# Fitting a nanobody to an SCP2 domain

A phenylalanine projects from a helix of our target, an SCP2 domain-containing protein from Actinomycetota, and a nanobody gathers side chains from its framework and binding loops (CDRs) around that ring. All structures and binding outcomes here are computed predictions, and none comes from an experiment.

Target sequence: MNKEIFNYLETVTQSLNINNKDNLNKIYLQIISDEDITTINLGNSNIGFENEVDYLIIKMDESTFFNLKDNKKHPEDLMFDEKIKIKGNLDLLK

Starting nanobody: DVQLVESGGGLVQPGGSLRLSCAASGFTSSIYLMGWFRQAPGKEREFIGAINLIIGLTYYEVSEKGRFTISRDNSKNTLYLQMNSLRPEDTAVYYCAAAVMTPNGDPRTYWGQGTLVTVSS

In silico complex, binder last:
């Protein structure tokens, strides 16, 4: 995984329009590369996933992450194109 | 059966207005995103905008902001695209899309068949 991703976590969180800061510790960004999968907690930026009952995972590859960071694509467009995949409790986005 | 059916396309003169409809039926899973796309002949599909049904916000491609309005009728499960100040370059097939969370939690996107909008004198 490209380590520069950690420099832009807040930028991409804002691009994803995640406005409820109270739930960030339950929301995870999962970055998929050719050889590995890295799951990052958006509340504290730590790597790892605890198997919790109440969570949301947002999945994307590295190129999608940087397209969001650079404002090259709308997140909604990427969701319709299945470049961004969401699993878990959608209510955490409210 | 899950269906998205667009309607309201047709021929309109430049400067005119048109309202497209997208009727969603047969969905048993939660729809969390609905939106509009268009594709002119020989061009890539273009995102117009979407309603995020979880947070209630509408998002637009920057170039279309101000001319196009997306709205939804919750009672009829219908998405609308109001298009104003139409130009010949708006000529395209317009598609509705819906993103749903399946019961196993994986997202799935459904597409309508499209409705043709022609803007010409």
């Amino acid at each position: 995984m490209n380590k520069e991703i950690f420099n832009y976590l807040e930028t991409v969180t804002q691009s994803l329009n995640i406005n409820n800061k109270d739930n960030l510790n339950k929301i995870y960004l999962q970055i998929i590369s050719d050889e590995d999968i890295t799951t990052i907690n958006l509340g504290n930026s730590n790597i790892g996933f605890e198997n919790e009952v109440d969570y949301l995972i947002i999945k994307m590859d590295e190129s999608t992450f940087f397209n969001l960071k650079d404002n090259k694509k709308h997140p909604e467009d990427l969701m319709f194109d299945e470049k961004i995949k969401i699993k878990g409790n959608l209510d955490l986005l409210k | 059966d899950v269906q998205l059916v667009e309607s309201g396309g047709g021929l309109v003169q430049p400067g005119g207005s048109l309202r497209l409809s997208c009727a969603a039926s047969g969905f048993t899973s939660s729809i969390y995103l609905m939106g509009w796309f268009r594709q002119a002949p020989g061009k890539e599909r273009e995102f117009i905008g979407a309603i995020n049904l979880i947070i209630g916000l509408t998002y637009y491609e920057v170039s279309e902001k101000g001319r196009f309005t997306i709205s939804r009728d919750n009672s009829k499960n219908t998405l609308y695209l109001q298009m104003n100040s139409l130009r010949p370059e708006d000529t395209a097939v317009y598609y509705c899309a819906a993103a749903v969370m399946t019961p196993n939690g994986d997202p799935r996107t459904y597409w309508g068949q499209g409705t043709l909008v022609t803007v010409s004198s």

Numbering is sequential along each chain, without an antibody scheme. The ring is target Phe80, surrounded by binder Leu33, Phe37, Phe47, Ala50, Ala97, Ala99 and Thr109. Nearby, the target offers acidic Glu76, nonpolar Met79, Leu90 and Leu93, and a strand carrying Ile86 and Lys87. Each mutant is made from and compared with the best design so far, the incumbent, initially the starting nanobody. Mutations are always in the binder.

## CDR1, CDR2 and the target's helices

Changing leucine 33 to tyrosine is predicted to diminish binding. Leucine rests against target Glu76, Met79 and Phe80, whereas the mutant cannot be placed reliably. The larger ring may not fit against this helix.

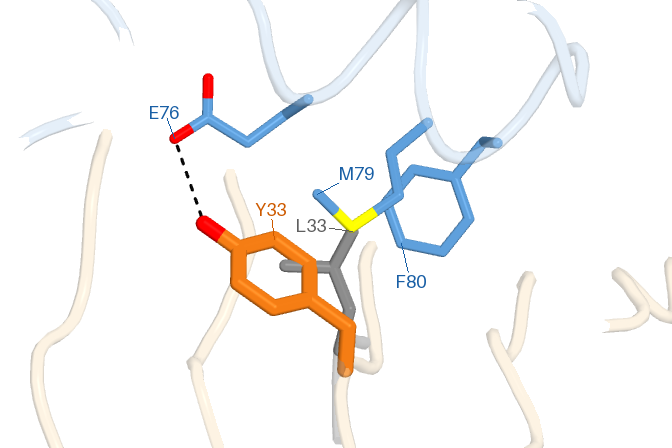
Leucine 33 to tyrosine, with the old side chain gray, the new one orange, and target Glu76, Met79 and Phe80 blue. In every panel, a dashed line is a polar contact in that particular model; the text goes by what most predictions agree on, which may be fewer bonds.

Isoleucine 54 to valine leaves predicted binding about the same. Both side chains touch target Leu90 and Lys94, so the extra carbon seems dispensable. A tie keeps the incumbent in place.

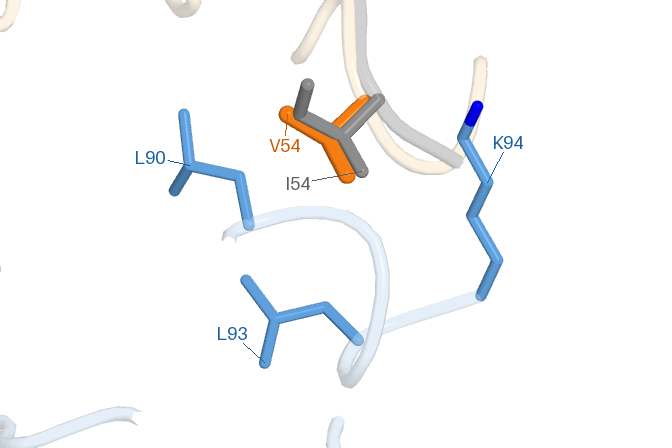
Isoleucine 54 to valine beside target Leu90, Leu93 and Lys94.

With glycine 35 changed to tyrosine, the nanobody is expected to be a much weaker binder. Glycine only grazes target Phe80, and no dependable complex emerges with tyrosine, which probably fills space the target's ring needs.

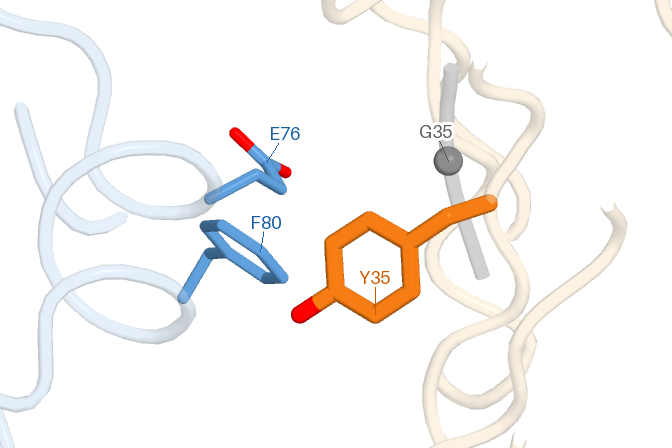
Glycine 35 to tyrosine near target Glu76 and Phe80.

Together, leucine 33 to aspartate and threonine 109 to alanine are predicted to diminish binding greatly. The mutant's placement is uncertain, but aspartate would put negative charge beside target Glu76, and alanine cannot make threonine's side-chain hydrogen bond to the target's Phe80 backbone. Either could be responsible.

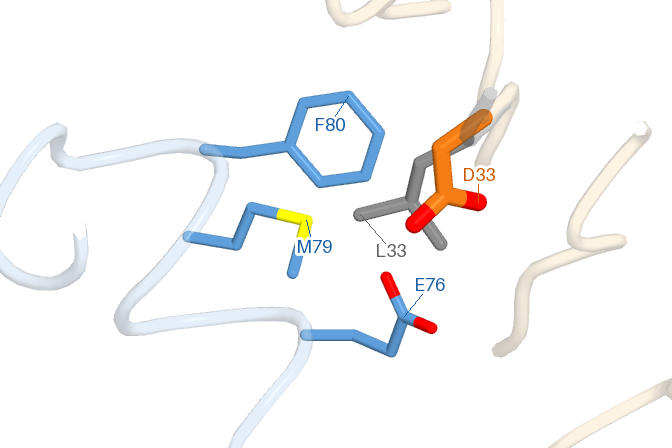
Leucine 33 to aspartate with target Glu76, Met79 and Phe80.

## The rim and the Phe80 pocket

Asparagine 104 to aspartate makes little difference to predicted binding. A glancing contact with target Lys87 fades, while binder Tyr32 gains contact with target Ile86. The asparagine appears to contribute little here.

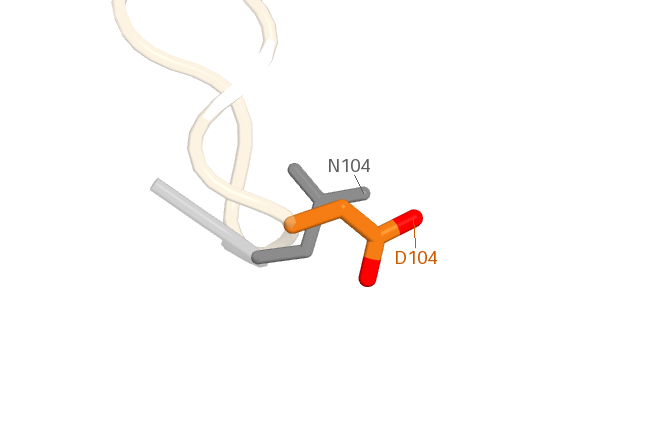
Asparagine 104 to aspartate, with no target residue close enough to draw.

The mutant with leucine 57 changed to isoleucine is expected to bind about as well as the incumbent. Leucine's faint touch on target Asn17 disappears, and binder Tyr59 gives up its hydrogen bond and packing with Asn17 for contact with target His74. That hydrogen bond seems expendable.

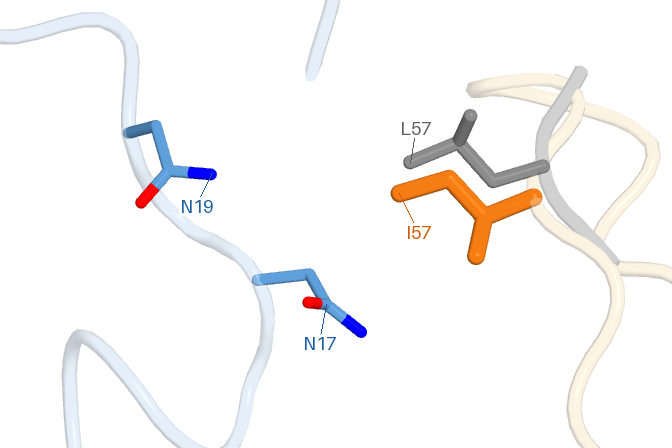
Leucine 57 to isoleucine near target Asn17 and Asn19.

Pairing glycine 35 to phenylalanine with isoleucine 54 to histidine is expected to give a far weaker binder. No trustworthy arrangement shows what becomes of the contacts with target Phe80, Leu90 and Lys94. By analogy with tyrosine, a ring at 35 could account for the loss, leaving histidine's effect unknown.

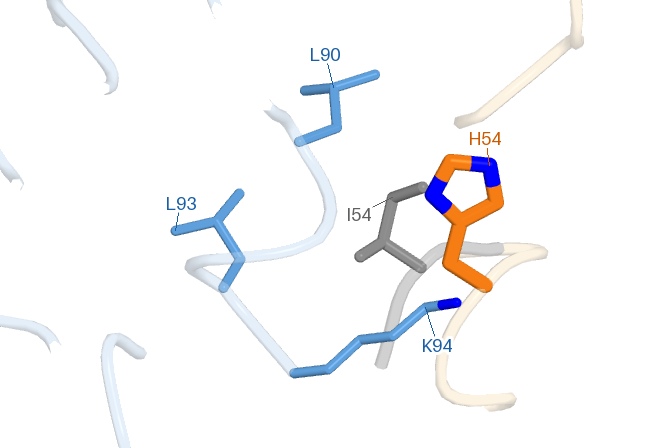
Isoleucine 54 to histidine, overlaid on the earlier design's pose, with target Leu90, Leu93 and Lys94.

Combining glycine 35 to serine with tyrosine 59 to serine leaves predicted binding roughly level. Ser35 meets target Phe80, which loses binder Phe47 and Ala50. Ser59 lacks tyrosine's hold on target Asn17 and only brushes His74 and Glu76, and binder Ile55 leaves target Leu93. Meanwhile CDR3 gains a backbone hydrogen bond to target Gly88, a salt bridge to Lys87 and packing against Ile86. Gains and losses may cancel.

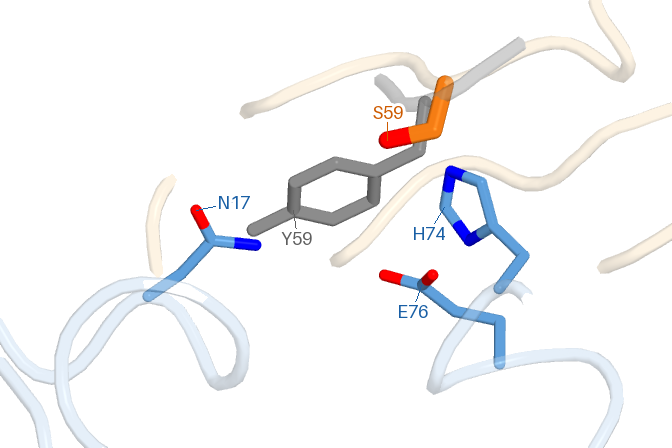
Tyrosine 59 to serine with target Asn17, His74 and Glu76.

Glycine 35 to leucine is predicted to diminish binding sharply. Glycine's light contact with target Phe80 gives way to a complex that cannot be modelled with confidence. Since leucine fares like the aromatic residues, bulk is the likely problem.

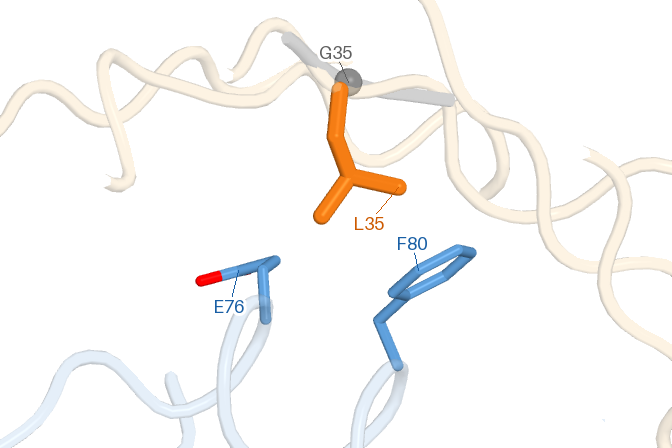
Glycine 35 to leucine near target Glu76 and Phe80.

## Around target Leu90 and Met79

Mutating isoleucine 54 to glutamate is expected to produce a weaker binder. Isoleucine lies against target Leu90 and Lys94, and although glutamate could in principle pair with the lysine, the mutant finds no convincing orientation. Nonpolar contact, which valine preserves, seems more useful.

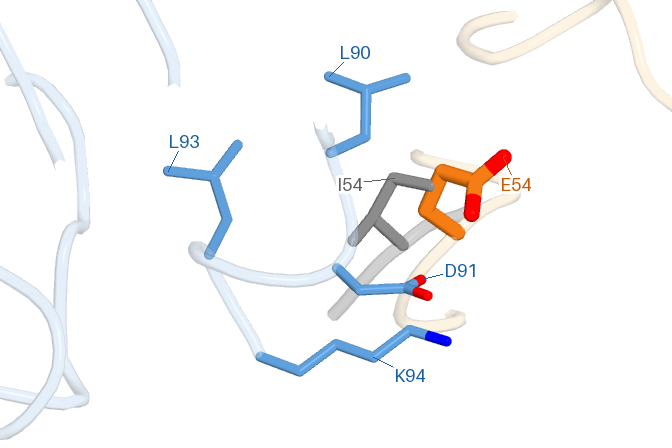
Isoleucine 54 to glutamate among target Leu90, Asp91, Leu93 and Lys94.

Isoleucine 54 to glycine plus threonine 109 to serine is predicted to diminish binding. The resulting geometry is uncertain. Glycine removes the side chain that meets target Leu90 and Lys94, while serine keeps a hydroxyl but lacks a methyl group that may help cover target Phe80. Their effects cannot be separated.

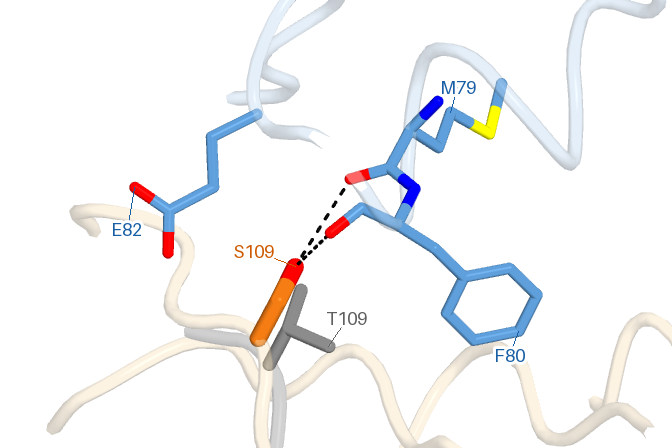
Threonine 109 to serine beside target Met79, Phe80 and Glu82.

Predicted binding holds steady on changing tyrosine 32 to phenylalanine. Either ring leans on target Leu90, suggesting that the hydroxyl is unnecessary. The starting nanobody is still the incumbent.

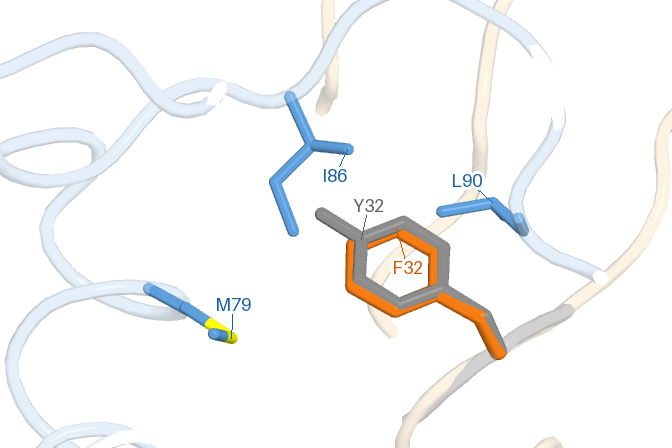
Tyrosine 32 to phenylalanine with target Met79, Ile86 and Leu90.

Alanine 99 to leucine, together with glycine 105 to leucine, is predicted to boost binding. Alanine reaches only target Phe80, whereas Leu99 also reaches Met79. Gly105 skims target Ile86 and Lys87, but Leu105 makes no lasting contact. Elsewhere, binder Asp106 forms a salt bridge with target Lys85, binder Tyr59 shifts from target Asn17 to His74, and binder Ala50 leaves target Glu76.

Fuller nonpolar packing at 99 is a plausible cause, but replacing a flexible glycine could also reshape the loop, so neither mutation earns sole credit. Both carry forward in the new incumbent.

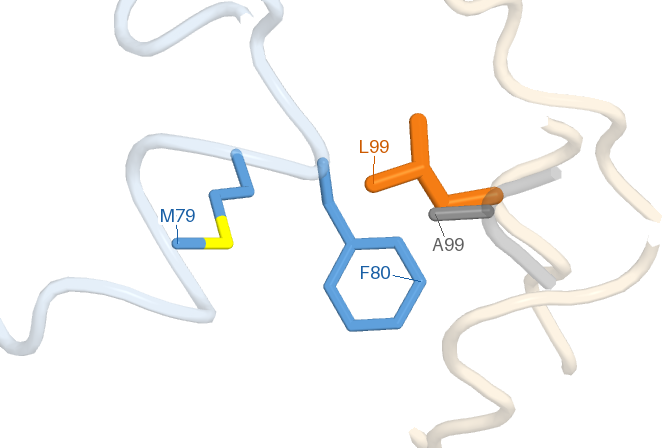
Alanine 99 to leucine beside target Met79 and Phe80.

## Facing target Glu76

Asparagine 52 to glutamate is expected to make a weaker binder. Asparagine just reaches target Glu76, while glutamate holds no contact, and binder Asp106 loses its bridge to target Lys85. Repulsion between like charges is a reasonable inference.

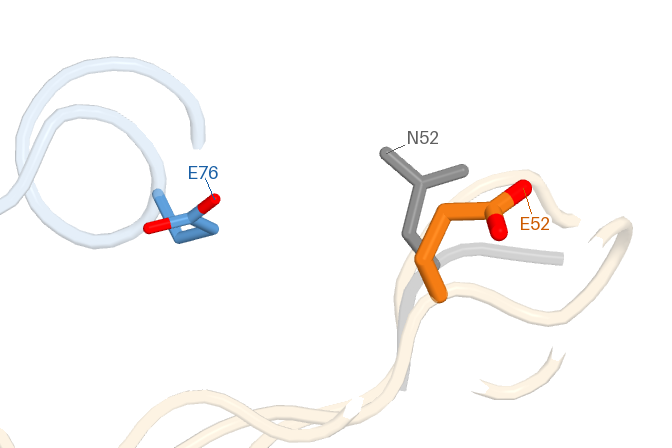
Asparagine 52 to glutamate near target Glu76.

Changing both methionine 34 to glutamate and asparagine 52 to glutamate is predicted to diminish binding. Position 34 stays marginal to target Phe80, Glu52 is again disengaged, and the bridge to target Lys85 is lost despite some new packing by CDR2. The result resembles that of Glu52 alone, revealing little about position 34.

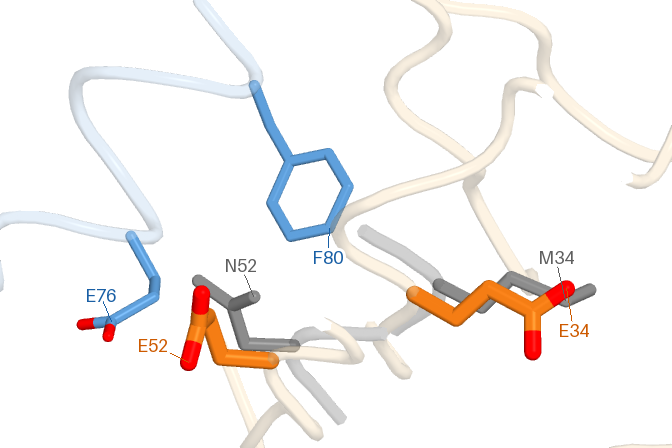
Methionine 34 to glutamate and asparagine 52 to glutamate, with target Glu76 and Phe80.

## CDR3 and the target's strand

With asparagine 104 changed to glutamate, the design is expected to be a weaker binder. Neither residue engages the target consistently, so direct contacts do not explain this. The bridge from binder Asp106 to target Lys85 disappears, suggesting an indirect effect on the loop. Aspartate at 104 is tolerated in the starting nanobody, which has no such bridge to lose.

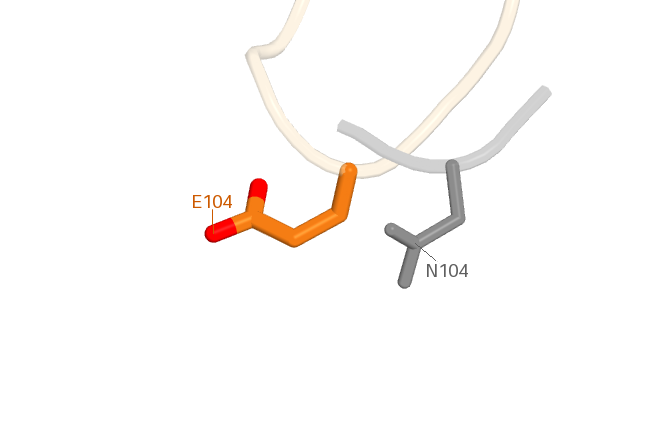
Asparagine 104 to glutamate, with no target residue within drawing range.

Leucine 99 to isoleucine with aspartate 106 to glycine is predicted to diminish binding greatly. Ile99 still meets target Met79 and Phe80, but Gly106 cannot bridge to target Lys85. Binder Pro107 also leaves that lysine, and binder Thr109 loses its hydrogen bond to target Phe80. Lost charge, a looser loop or altered branching at 99 could each contribute.

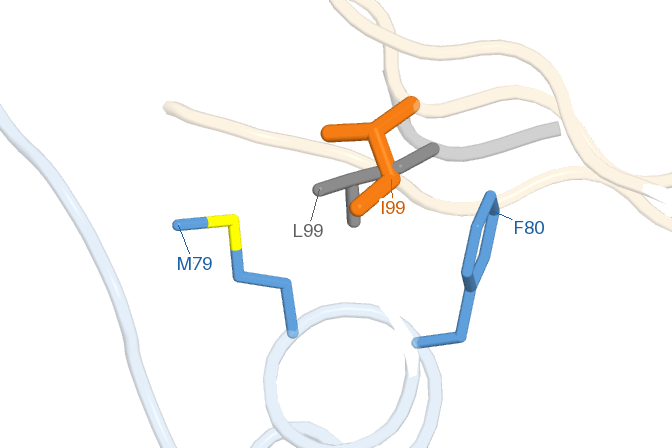
Leucine 99 to isoleucine beside target Met79 and Phe80.

A much weaker binder is expected from asparagine 52 to aspartate combined with aspartate 106 to glutamine. Asp52 loses the slight contact with target Glu76, and Gln106 merely brushes target Lys87 in place of the Lys85 bridge. Binder Phe47 and Ala50 also part from target Phe80. Both charge changes may matter.

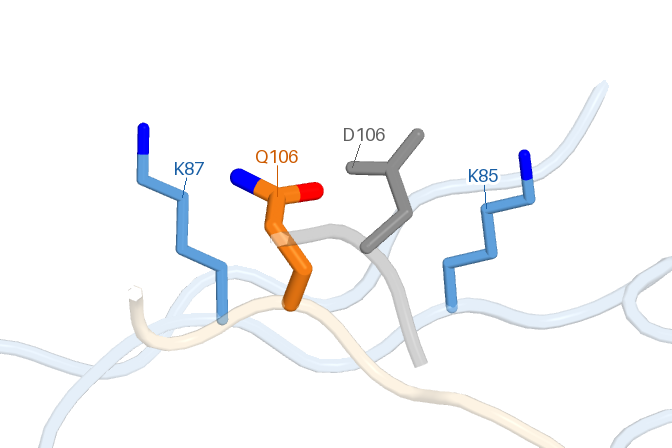
Aspartate 106 to glutamine with target Lys85 and Lys87.

Proline 107 to leucine is predicted to boost binding greatly. Proline rests on target Lys85, whereas leucine nestles against target Ile86 and Leu90 and forms a backbone-to-backbone hydrogen bond with Ile86. Proline has no backbone NH to donate, so the mutation plausibly supplies both a donor and a longer nonpolar reach.

The neighbouring residues follow: binder Asn104 and Leu105 gain backbone hydrogen bonds to target Lys87 and Gly88, respectively. Binder Met101 leaves target Ile86, and binder Asp106 trades its Lys85 bridge for contact with target Lys87, so that particular bridge appears replaceable. This mutant becomes the incumbent.

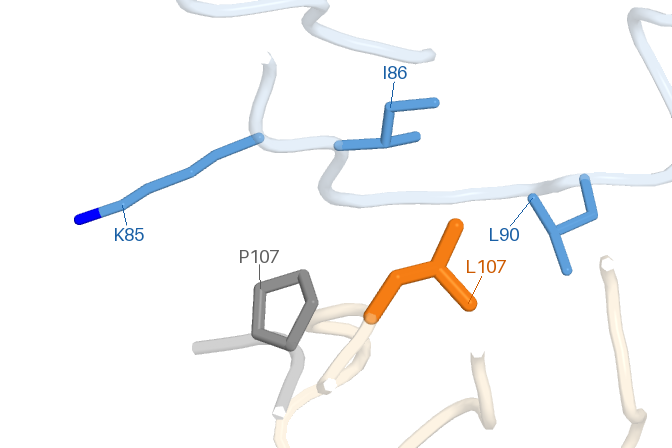
Proline 107 to leucine with target Lys85, Ile86 and Leu90.

## The whole interface

The best design overall carries alanine 99 to leucine, glycine 105 to leucine and proline 107 to leucine. Its interface is modelled with confidence, and it is expected to be a far stronger binder than the starting nanobody.

Final sequence: DVQLVESGGGLVQPGGSLRLSCAASGFTSSIYLMGWFRQAPGKEREFIGAINLIIGLTYYEVSEKGRFTISRDNSKNTLYLQMNSLRPEDTAVYYCAALVMTPNLDLRTYWGQGTLVTVSS

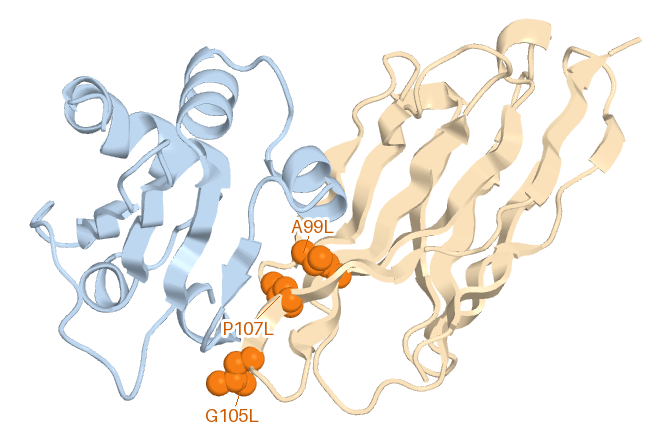
The final complex, with the target pale blue, the binder pale orange and the side chains that differ from the start as orange spheres.

The predictions favor a nonpolar pocket for target Phe80, lined by binder Leu33, Phe37, Phe47, Ala50 and Ala97, with a small residue at 35 and Thr109 hydrogen bonding at its edge. Beside it, the best design covers target Met79 with Leu99, and target Leu90 with an aromatic ring at 32, Met101 and a branched nonpolar residue at 54.

Along the target's strand, they favor a CDR3 that hydrogen bonds through its backbone to Ile86, Lys87 and Gly88. Leucine at binder position 107 is the clearest single gain, and Asp106 supplies a negative charge that pairs with target Lys87 in the final complex.

They disfavor bulk at binder position 35, tyrosine at 33, and glutamate at 52, 54 or 104. Aspartate at 33 or 52, and replacement of Asp106 or Thr109, also look risky, although that evidence comes only from paired mutations.